# Nanobody mutations at the interface with a viral tail protein

The target is a tail protein from a viral metagenome, possibly a single domain of it.

Target sequence: MAVTKLAGQGRQNGYNTCVIADEGTTSAAVDTEGYGITGLLIPTIDTANLTFTVSNLSDGTFYTVKDMDGSTFTITAGTGAFAVGSDDLSPLFGYRFIKVVSSATQSTAAVTFTFTLKG

Starting nanobody, numbered sequentially along the chain: QVQLQESGGGLVQAGGSLRLSCTVSGRLLSPSSIGWFRQAAGKGREFVAAMSWEDDASYHTDSVKGRFTISKDSAKNTMYLQMNSLKPEDTAVYYCAHYNSRVNLHRAEKYGNWGQGTQVTVSS

Computed backbone of the complex, before any changes:
């Protein structure tokens, strides 16, 4: 039996995740595998500003993501989960490995961030 | 069209308190944030604090942390800035502004709608 591919089906959406552990501030690196970022799903967290570090090497130096004006690219989060669309995520495009950094210790529970991806 | 009106400014002695109000009219799309900015004479516009309209996420600039509190009353479509322990360096025109995101709330150029401002003057 062969798998039938439906006409008109485009690229598959995918995702990958990273976690800030309980009592932590910085996630392990998420591997985007070079796919395009289409969104970021942010759970309820202890209120904090989220910043990002990036690298092309999982064990290399990670660099803070800046906006065009030299300020640090920042997403404010707290109670209430929400999604950030690709229009606001362009500072993260083109990097394979991304860490999420919280300005506050996440002491209520470990928090999982989901990067939605397009192959 | 989102419209914003500040009120509550005035003259106060150092160490005193004021509460600014930002009344919002028009349709707010989700997500929305309301930010407070201030501008002293001859200076650029400085971020003070912002809060998400949909939840309790907020951020304050370091110079006002512990002295200013941002809050909201959704039933009245109003965002508040409670300013305590006021100092002469807090003297400025205070503006509220609207932005339909949570990304980079401290950047004034991101905000698309602004109130007309309310003067706060702190005398020594």
């Amino acid at each position: 039996m062969a798998v039938t591919k439906l006409a008109g089906q485009g690229r598959q959406n995918g995702y990958n995740t990273c976690v800030i552990a309980d009592e932590g501030t910085t996630s392990a690196a998420v591997d985007t595998e070079g796919y395009g970022i289409t969104g970021l799903l942010i759970p309820t967290i202890d209120t904090a500003n989220l910043t990002f570090t990036v690298s092309n090497l999982s064990d290399g130096t990670f660099y803070t993501v800046k906006d065009m004006d030299g300020s640090t690219f920042t997403i404010t989060a707290g109670t209430g989960a929400f999604a950030v669309g690709s229009d606001d995520l362009s500072p993260l495009f083109g990097y394979r490995f991304i860490k999420v950094v919280s300005s506050a210790t996440q002491s209520t529970a470990a928090v999982t961030f989901t990067f939605t991806l397009k192959g | 069209q989102v419209q914003l009106q500040e009120s509550g400014g005035g003259l106060v002695q150092a160490g005193g308190s004021l509460r600014l109000s930002c009344t919002v009219s028009g349709r707010l799309l989700s997500p929305s944030s309301i930010g407070w900015f201030r501008q002293a004479a001859g200076k650029g516009r400085e971020f003070v604090a912002a809060m998400s309209w949909e939840d309790d996420a907020s951020y304050h600039t370091d110079s006002v942390k512990g002295r200013f509190t941002i809050s909201k009353d959704s039933a009245k479509n109003t965002m508040y800035l409670q300013m305590n322990s006021l100092k002469p360096e807090d003297t400025a025109v205070y503006y509220c502004a609207h932005y339909n995101s949570r990304v980079n709330l401290h950047r004034a150029e991101k905000y698309g709608n602004w109130g007309q401002g309310t003067q706060v003057t702190v005398s020594s």

All structures and binding outcomes described here are computational predictions rather than measurements.

## CDR3 and the adjoining CDR2 contacts

Trial 1 applies Y59L/R102N/N104L to the starting binder. In CDR2, Y59 rests on target N49. In CDR3, R102 and N104 form backbone hydrogen bonds with target T76 and T74, respectively. R102 also lies against target F82, while N104 contacts target F73 and hydrogen-bonds to D67. The predicted outcome is a large loss of affinity. No reliable binding pose emerges, and the responsible mutation cannot be singled out.

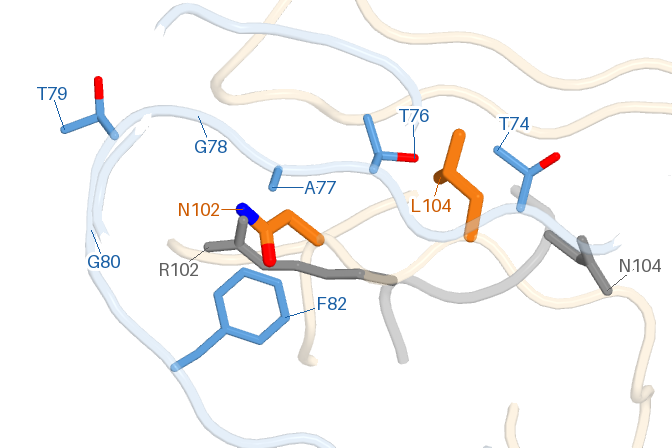
R102N and N104L near target T74, T76 and F82, with old side chains in gray, new ones in orange and target residues in blue. Only one of the repeated predictions is pictured each time, with dashes for its possible hydrogen bonds; a bond that most other predictions lack is treated as absent in the text.

Trial 2 introduces S58Q/V103T/L105Q. Binder S58 grazes target T47 and T76, V103 sits against target F73, I75, V84 and D88, and L105 leans on target T76. The variant is predicted to engage the target far less strongly than the starting design. Its placement is uncertain, but polar side chains at 103 and 105 may be poorly suited to contacts that hydrophobic ones had made.

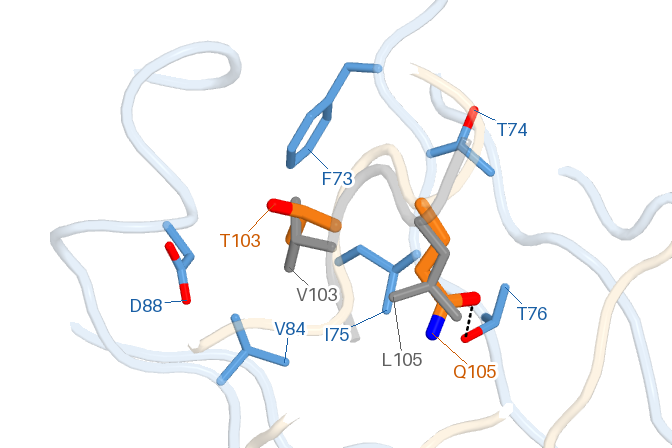
V103T and L105Q beside target F73, I75, T76, V84 and D88.

Trial 3 combines S58F/Y59S/Y99R. Binder S58 lies at the fringe of target T47 and T76, Y59 contacts target N49, and Y99 in CDR3 only brushes target D88. The combination appears beneficial to predicted binding and becomes the current lead. F58 now packs against target T47, S59 hydrogen-bonds to target N49, and binder D55 gains contact with target G80. R99 has no stable partner. A closer CDR2 fit is a plausible explanation, although no mutation is tested alone.

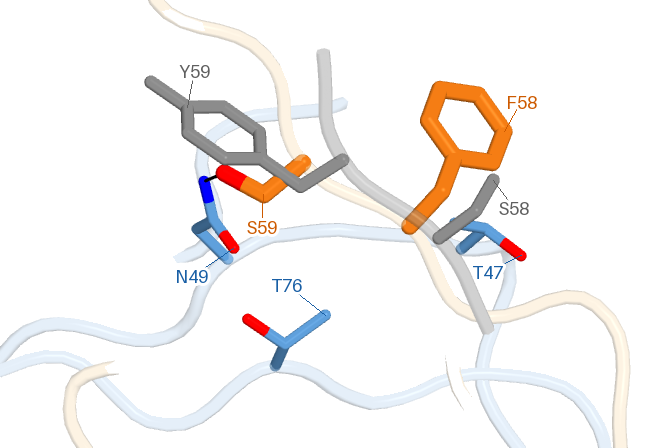
S58F and Y59S with target T47, N49 and T76.

Trial 4 makes the CDR3 mutations S101R/R102Y/L105I. Binder S101 skims target D88, R102 pairs with the target T76 backbone and contacts F82, and L105 also rests on T76. In short, predicted binding is much worse than for the current lead. The model finds no dependable pose, so any disruption of the loop's fit around target T76 remains an inference.

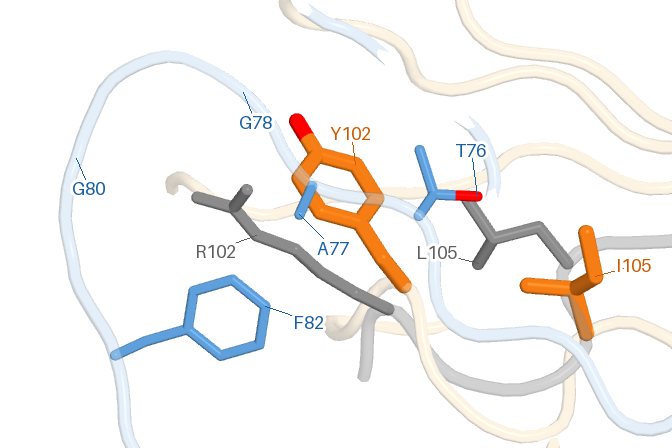
R102Y and L105I near target T76, A77 and F82.

## CDR2 and binder position 106

Trial 5 tests F58Y/H106L. Binder F58 lies against target T47, and H106 in CDR3 both touches and hydrogen-bonds to target S71. The pair is expected to make the binder far less potent than the current lead. Y58 keeps the T47 contact, but L106 loses hold of S71, as suits a side chain unable to hydrogen-bond. A new hydrogen bond from the binder D56 backbone to target T79 and a salt bridge from R99 to target D88 do not compensate. H106L is the likelier cause, though it is not isolated.

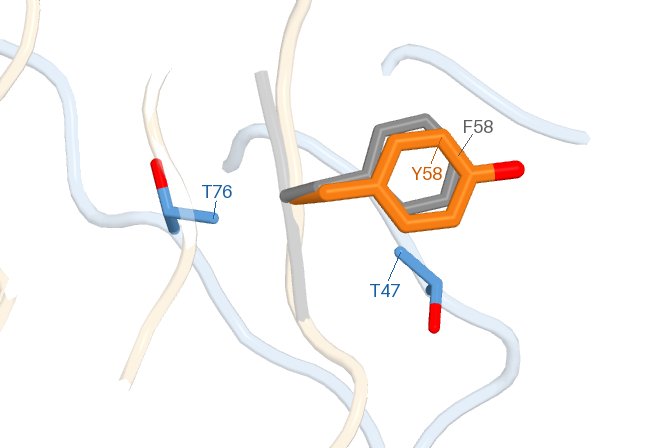
F58Y beside target T47 and T76.

Trial 6 introduces D56P/H106G. At this stage binder D56 in CDR2 makes only glancing contact with target T47 and T79, while H106 hydrogen-bonds to target S71. In the model, these mutations hurt binding severely, and no credible pose remains. Proline restricts the backbone and glycine removes the side chain that reaches S71, so either could be responsible.

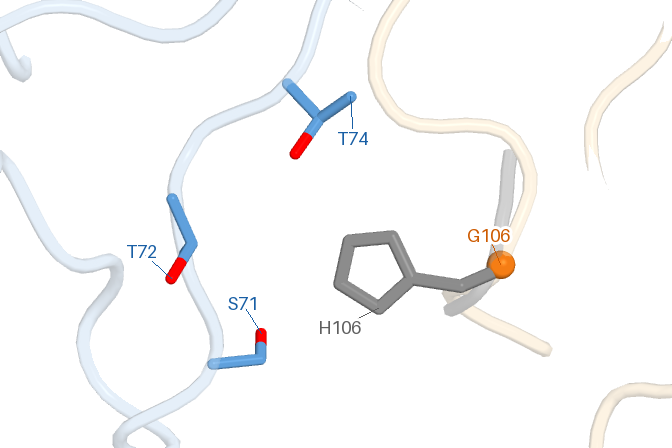
H106G, overlaid on the earlier design's pose, near target S71, T72 and T74.

Trial 7 makes the single mutation E54D, at a CDR2 position with no persistent target contact. The predicted outcome is a gain of affinity, and E54D is carried into the current lead. D54 also stays clear of the target, so direct contacts do not explain the gain. The shorter side chain keeps the negative charge and may influence the shape of the loop.

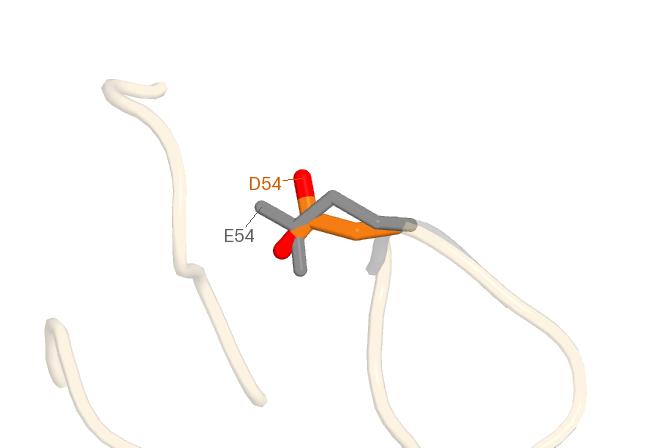
E54D, with no target residue close enough to be drawn.

## CDR3 along target residues 73 to 76

Trial 8 applies R102A/L105K. Binder R102 contacts target F82 and pairs with the backbone of T76, the target residue on which L105 rests. The variant is modelled as engaging the target much less strongly than the current lead, with no trustworthy pose. Alanine can still form backbone hydrogen bonds, so the loss may stem from the missing arginine side chain, the new charge at 105, or both.

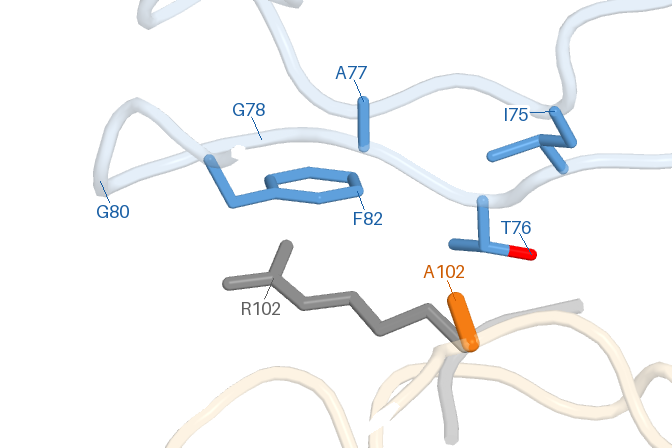
R102A near target I75, T76 and F82.

Trial 9 combines F58S/N104D. Binder F58 packs against target T47, while N104 hydrogen-bonds to target D67 and to the T74 backbone. The pair appears detrimental to predicted binding. S58 only grazes target T47 and T76, and binder S59 loses its hydrogen bond to target N49. D104 keeps the T74 bonds and touches target F73, but now places a negative charge beside target D67, which binder R107 comes to rest against. Either the weaker CDR2 packing or charge repulsion could account for the loss.

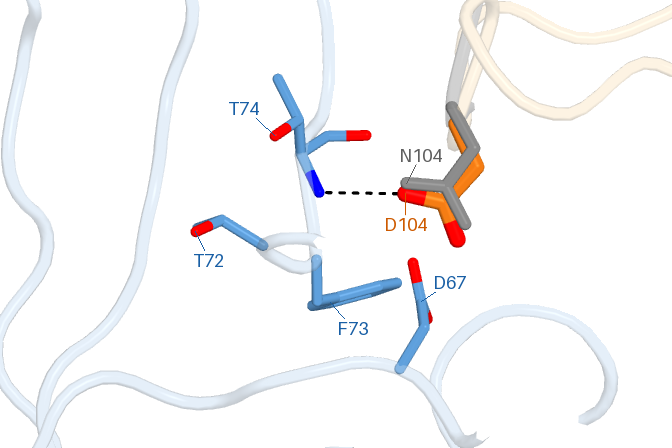
N104D with target D67, T72, F73 and T74.

## Contacts around target T47, T79 and F82

Trial 10 tests D55N alone. Binder D55 in CDR2 lies against the target loop at T79 and G80 and hydrogen-bonds to its backbone. The result is likely to be much worse binding than the current lead, and the variant cannot be placed with confidence. Asparagine is nearly the same size as aspartate, which suggests that the charged carboxylate matters, probably as an acceptor for the loop's backbone NH groups.

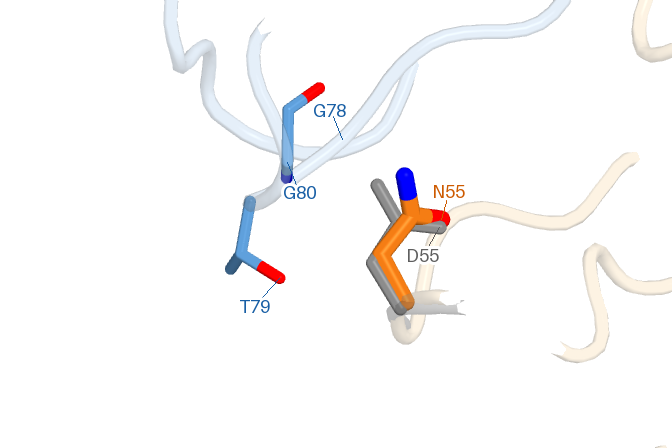
D55N, overlaid on the earlier design's pose, beside target G78, T79 and G80.

Trial 11 introduces F58T, replacing the ring that rests on target T47. The computed effect is a less potent binder than the current lead. T58 makes only light contact with target T47, N49 and T76. In CDR3, S101 gains a hydrogen bond to target D88, and V103 and N104 gain contact with target V84 and F73, respectively, without making up the difference. Position 58 appears to need enough bulk to cover T47.

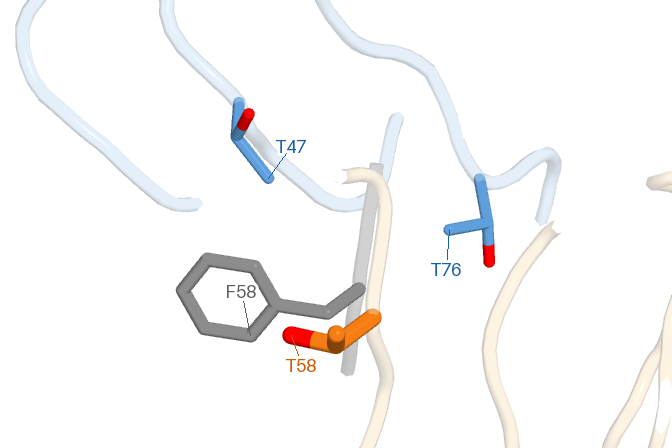
F58T beside target T47 and T76.

Trial 12 makes the single mutation R102F, where the binder's arginine lies against target F82 and pairs with the T76 backbone. This mutation is predicted to hurt binding greatly and leaves no convincing pose. Although a ring could in principle stack on F82, it may lack the reach, flexibility or polar tip that arginine supplies.

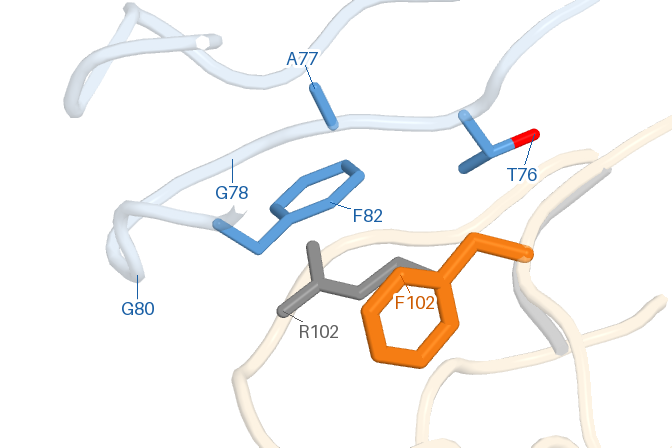
R102F near target T76, G78 and F82.

Trial 13 applies D56H/F58H. In the current lead, binder D56 hydrogen-bonds to target T47 and T79, including the T79 backbone, and F58 packs against T47. The predicted outcome is a large loss of affinity. H56 scarcely reaches T47, and H58 only skims T47 and T76. Binder D55 also loses its hold on target G80, and S59 its hydrogen bond to target N49, suggesting that CDR2 loosens as a whole.

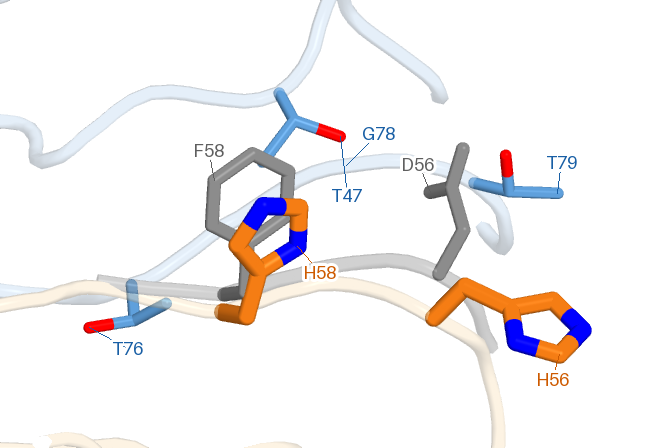
D56H and F58H with target T47, T76, G78 and T79.

Trial 14 tests D56N alone, altering the binder aspartate that bridges target T47 and T79. The variant is expected to engage the target far less strongly than the current lead. N56 retains only marginal contact with those threonines, and binder D55 loses its hydrogen bond to the target G80 backbone. As at 55, a carboxylate seems to accept hydrogen bonds here in a way that an amide cannot reproduce.

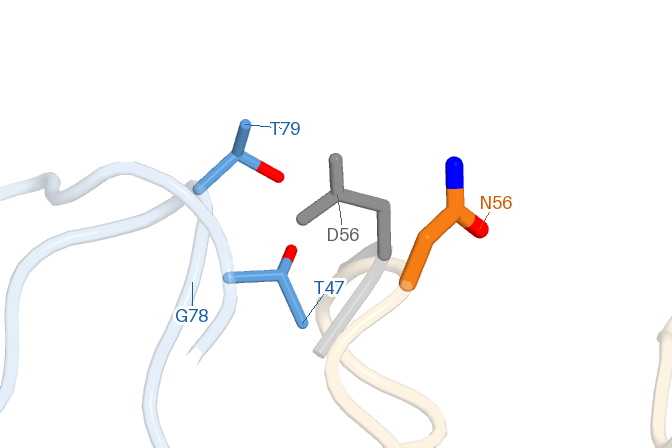
D56N beside target T47, G78 and T79.

## CDR1 and the CDR3 backbone pairing

Trial 15 combines S33N/N104D. Binder S33 in CDR1 makes no lasting target contact, and N104 hydrogen-bonds to target D67 and the T74 backbone. The pair appears beneficial to predicted binding, and both mutations join the current lead. N33 remains off the target. D104 preserves the T74 bonds but trades the D67 hydrogen bond for a like-charge approach, which binder R107, now packed against D67, may offset. The contacts do not clearly explain the gain, and neither mutation can take sole credit. The result does suggest that F58S contributed to the loss in trial 9.

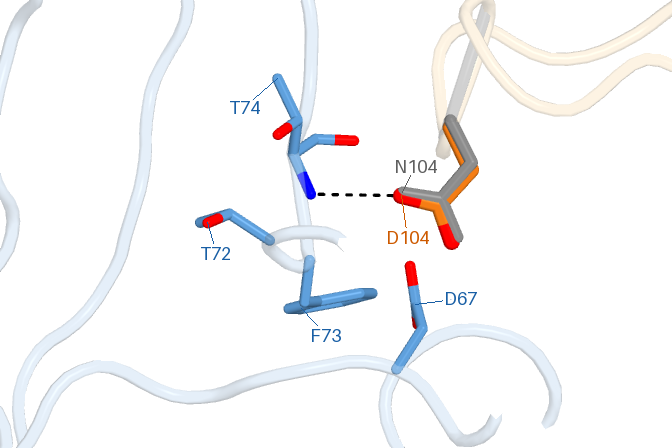
N104D near target D67, T72, F73 and T74.

Trial 16 introduces R102I. Binder R102 contacts target F82 and hydrogen-bonds to the target T76 backbone through both its main chain and its side chain. Predicted binding is much worse than for the current lead, again without a reliable pose. Isoleucine is shorter, branched and unable to make the side-chain bond. Since N, Y, A and F also appear only in poorly scoring variants, the site probably favors arginine's combination of length and a charged, hydrogen-donating tip.

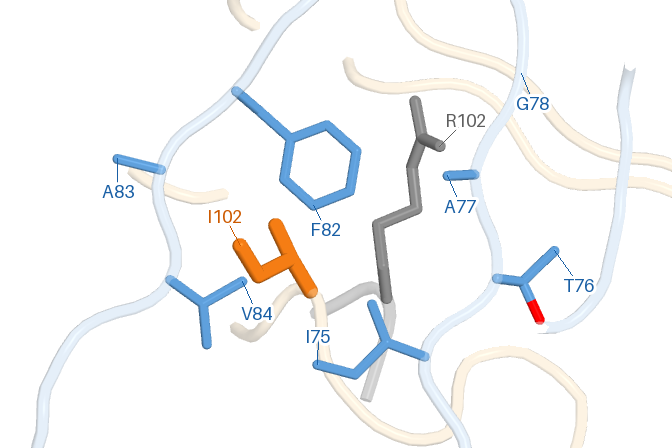
R102I near target I75, T76, F82 and V84.

## The assembled interface

The best design is that of trial 15, which carries S33N/E54D/S58F/Y59S/Y99R/N104D. It is predicted to bind far better than the starting nanobody, with a confidently modelled interface.

Final sequence: QVQLQESGGGLVQAGGSLRLSCTVSGRLLSPSNIGWFRQAAGKGREFVAAMSWDDDAFSHTDSVKGRFTISKDSAKNTMYLQMNSLKPEDTAVYYCAHRNSRVDLHRAEKYGNWGQGTQVTVSS

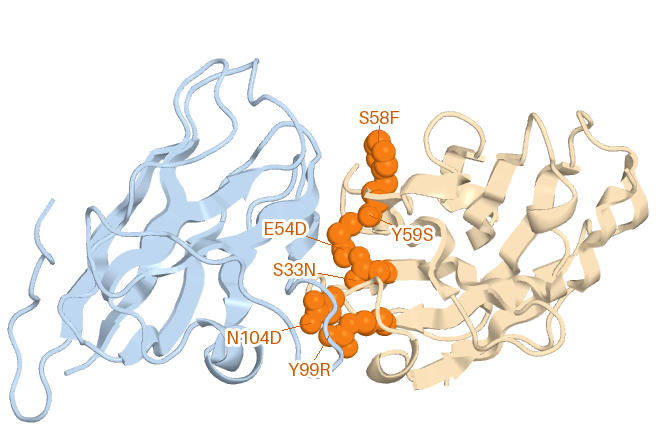
The final complex, with the target in pale blue, the binder in pale orange and side chains that differ from the start as orange spheres.

The predictions favor a binder that holds the target with both CDR2 and CDR3. In CDR2, they favor aspartates at 55 and 56 to accept hydrogen bonds from target T47, T79 and G80, and a bulky hydrophobic ring at 58 to cover T47. Serine at 59 suits target N49, and aspartate is preferred to glutamate at 54 despite making no direct contact.

In CDR3, the favored arrangement pairs the backbone at 102 and 104 with target T76 and T74, with arginine at 102 against target F82. Position 104 accommodates asparagine or aspartate. Hydrophobic V103 meets target F73 and I75, L105 rests on T76, and H106 hydrogen-bonds to S71, although these binder positions are only ever mutated in combination. Binder R107 forms salt bridges with target D67 and D69, but its importance is untested.

The clearest changes to avoid, according to the models, are replacing R102, exchanging D55 or D56 for a neutral amide, and shrinking F58.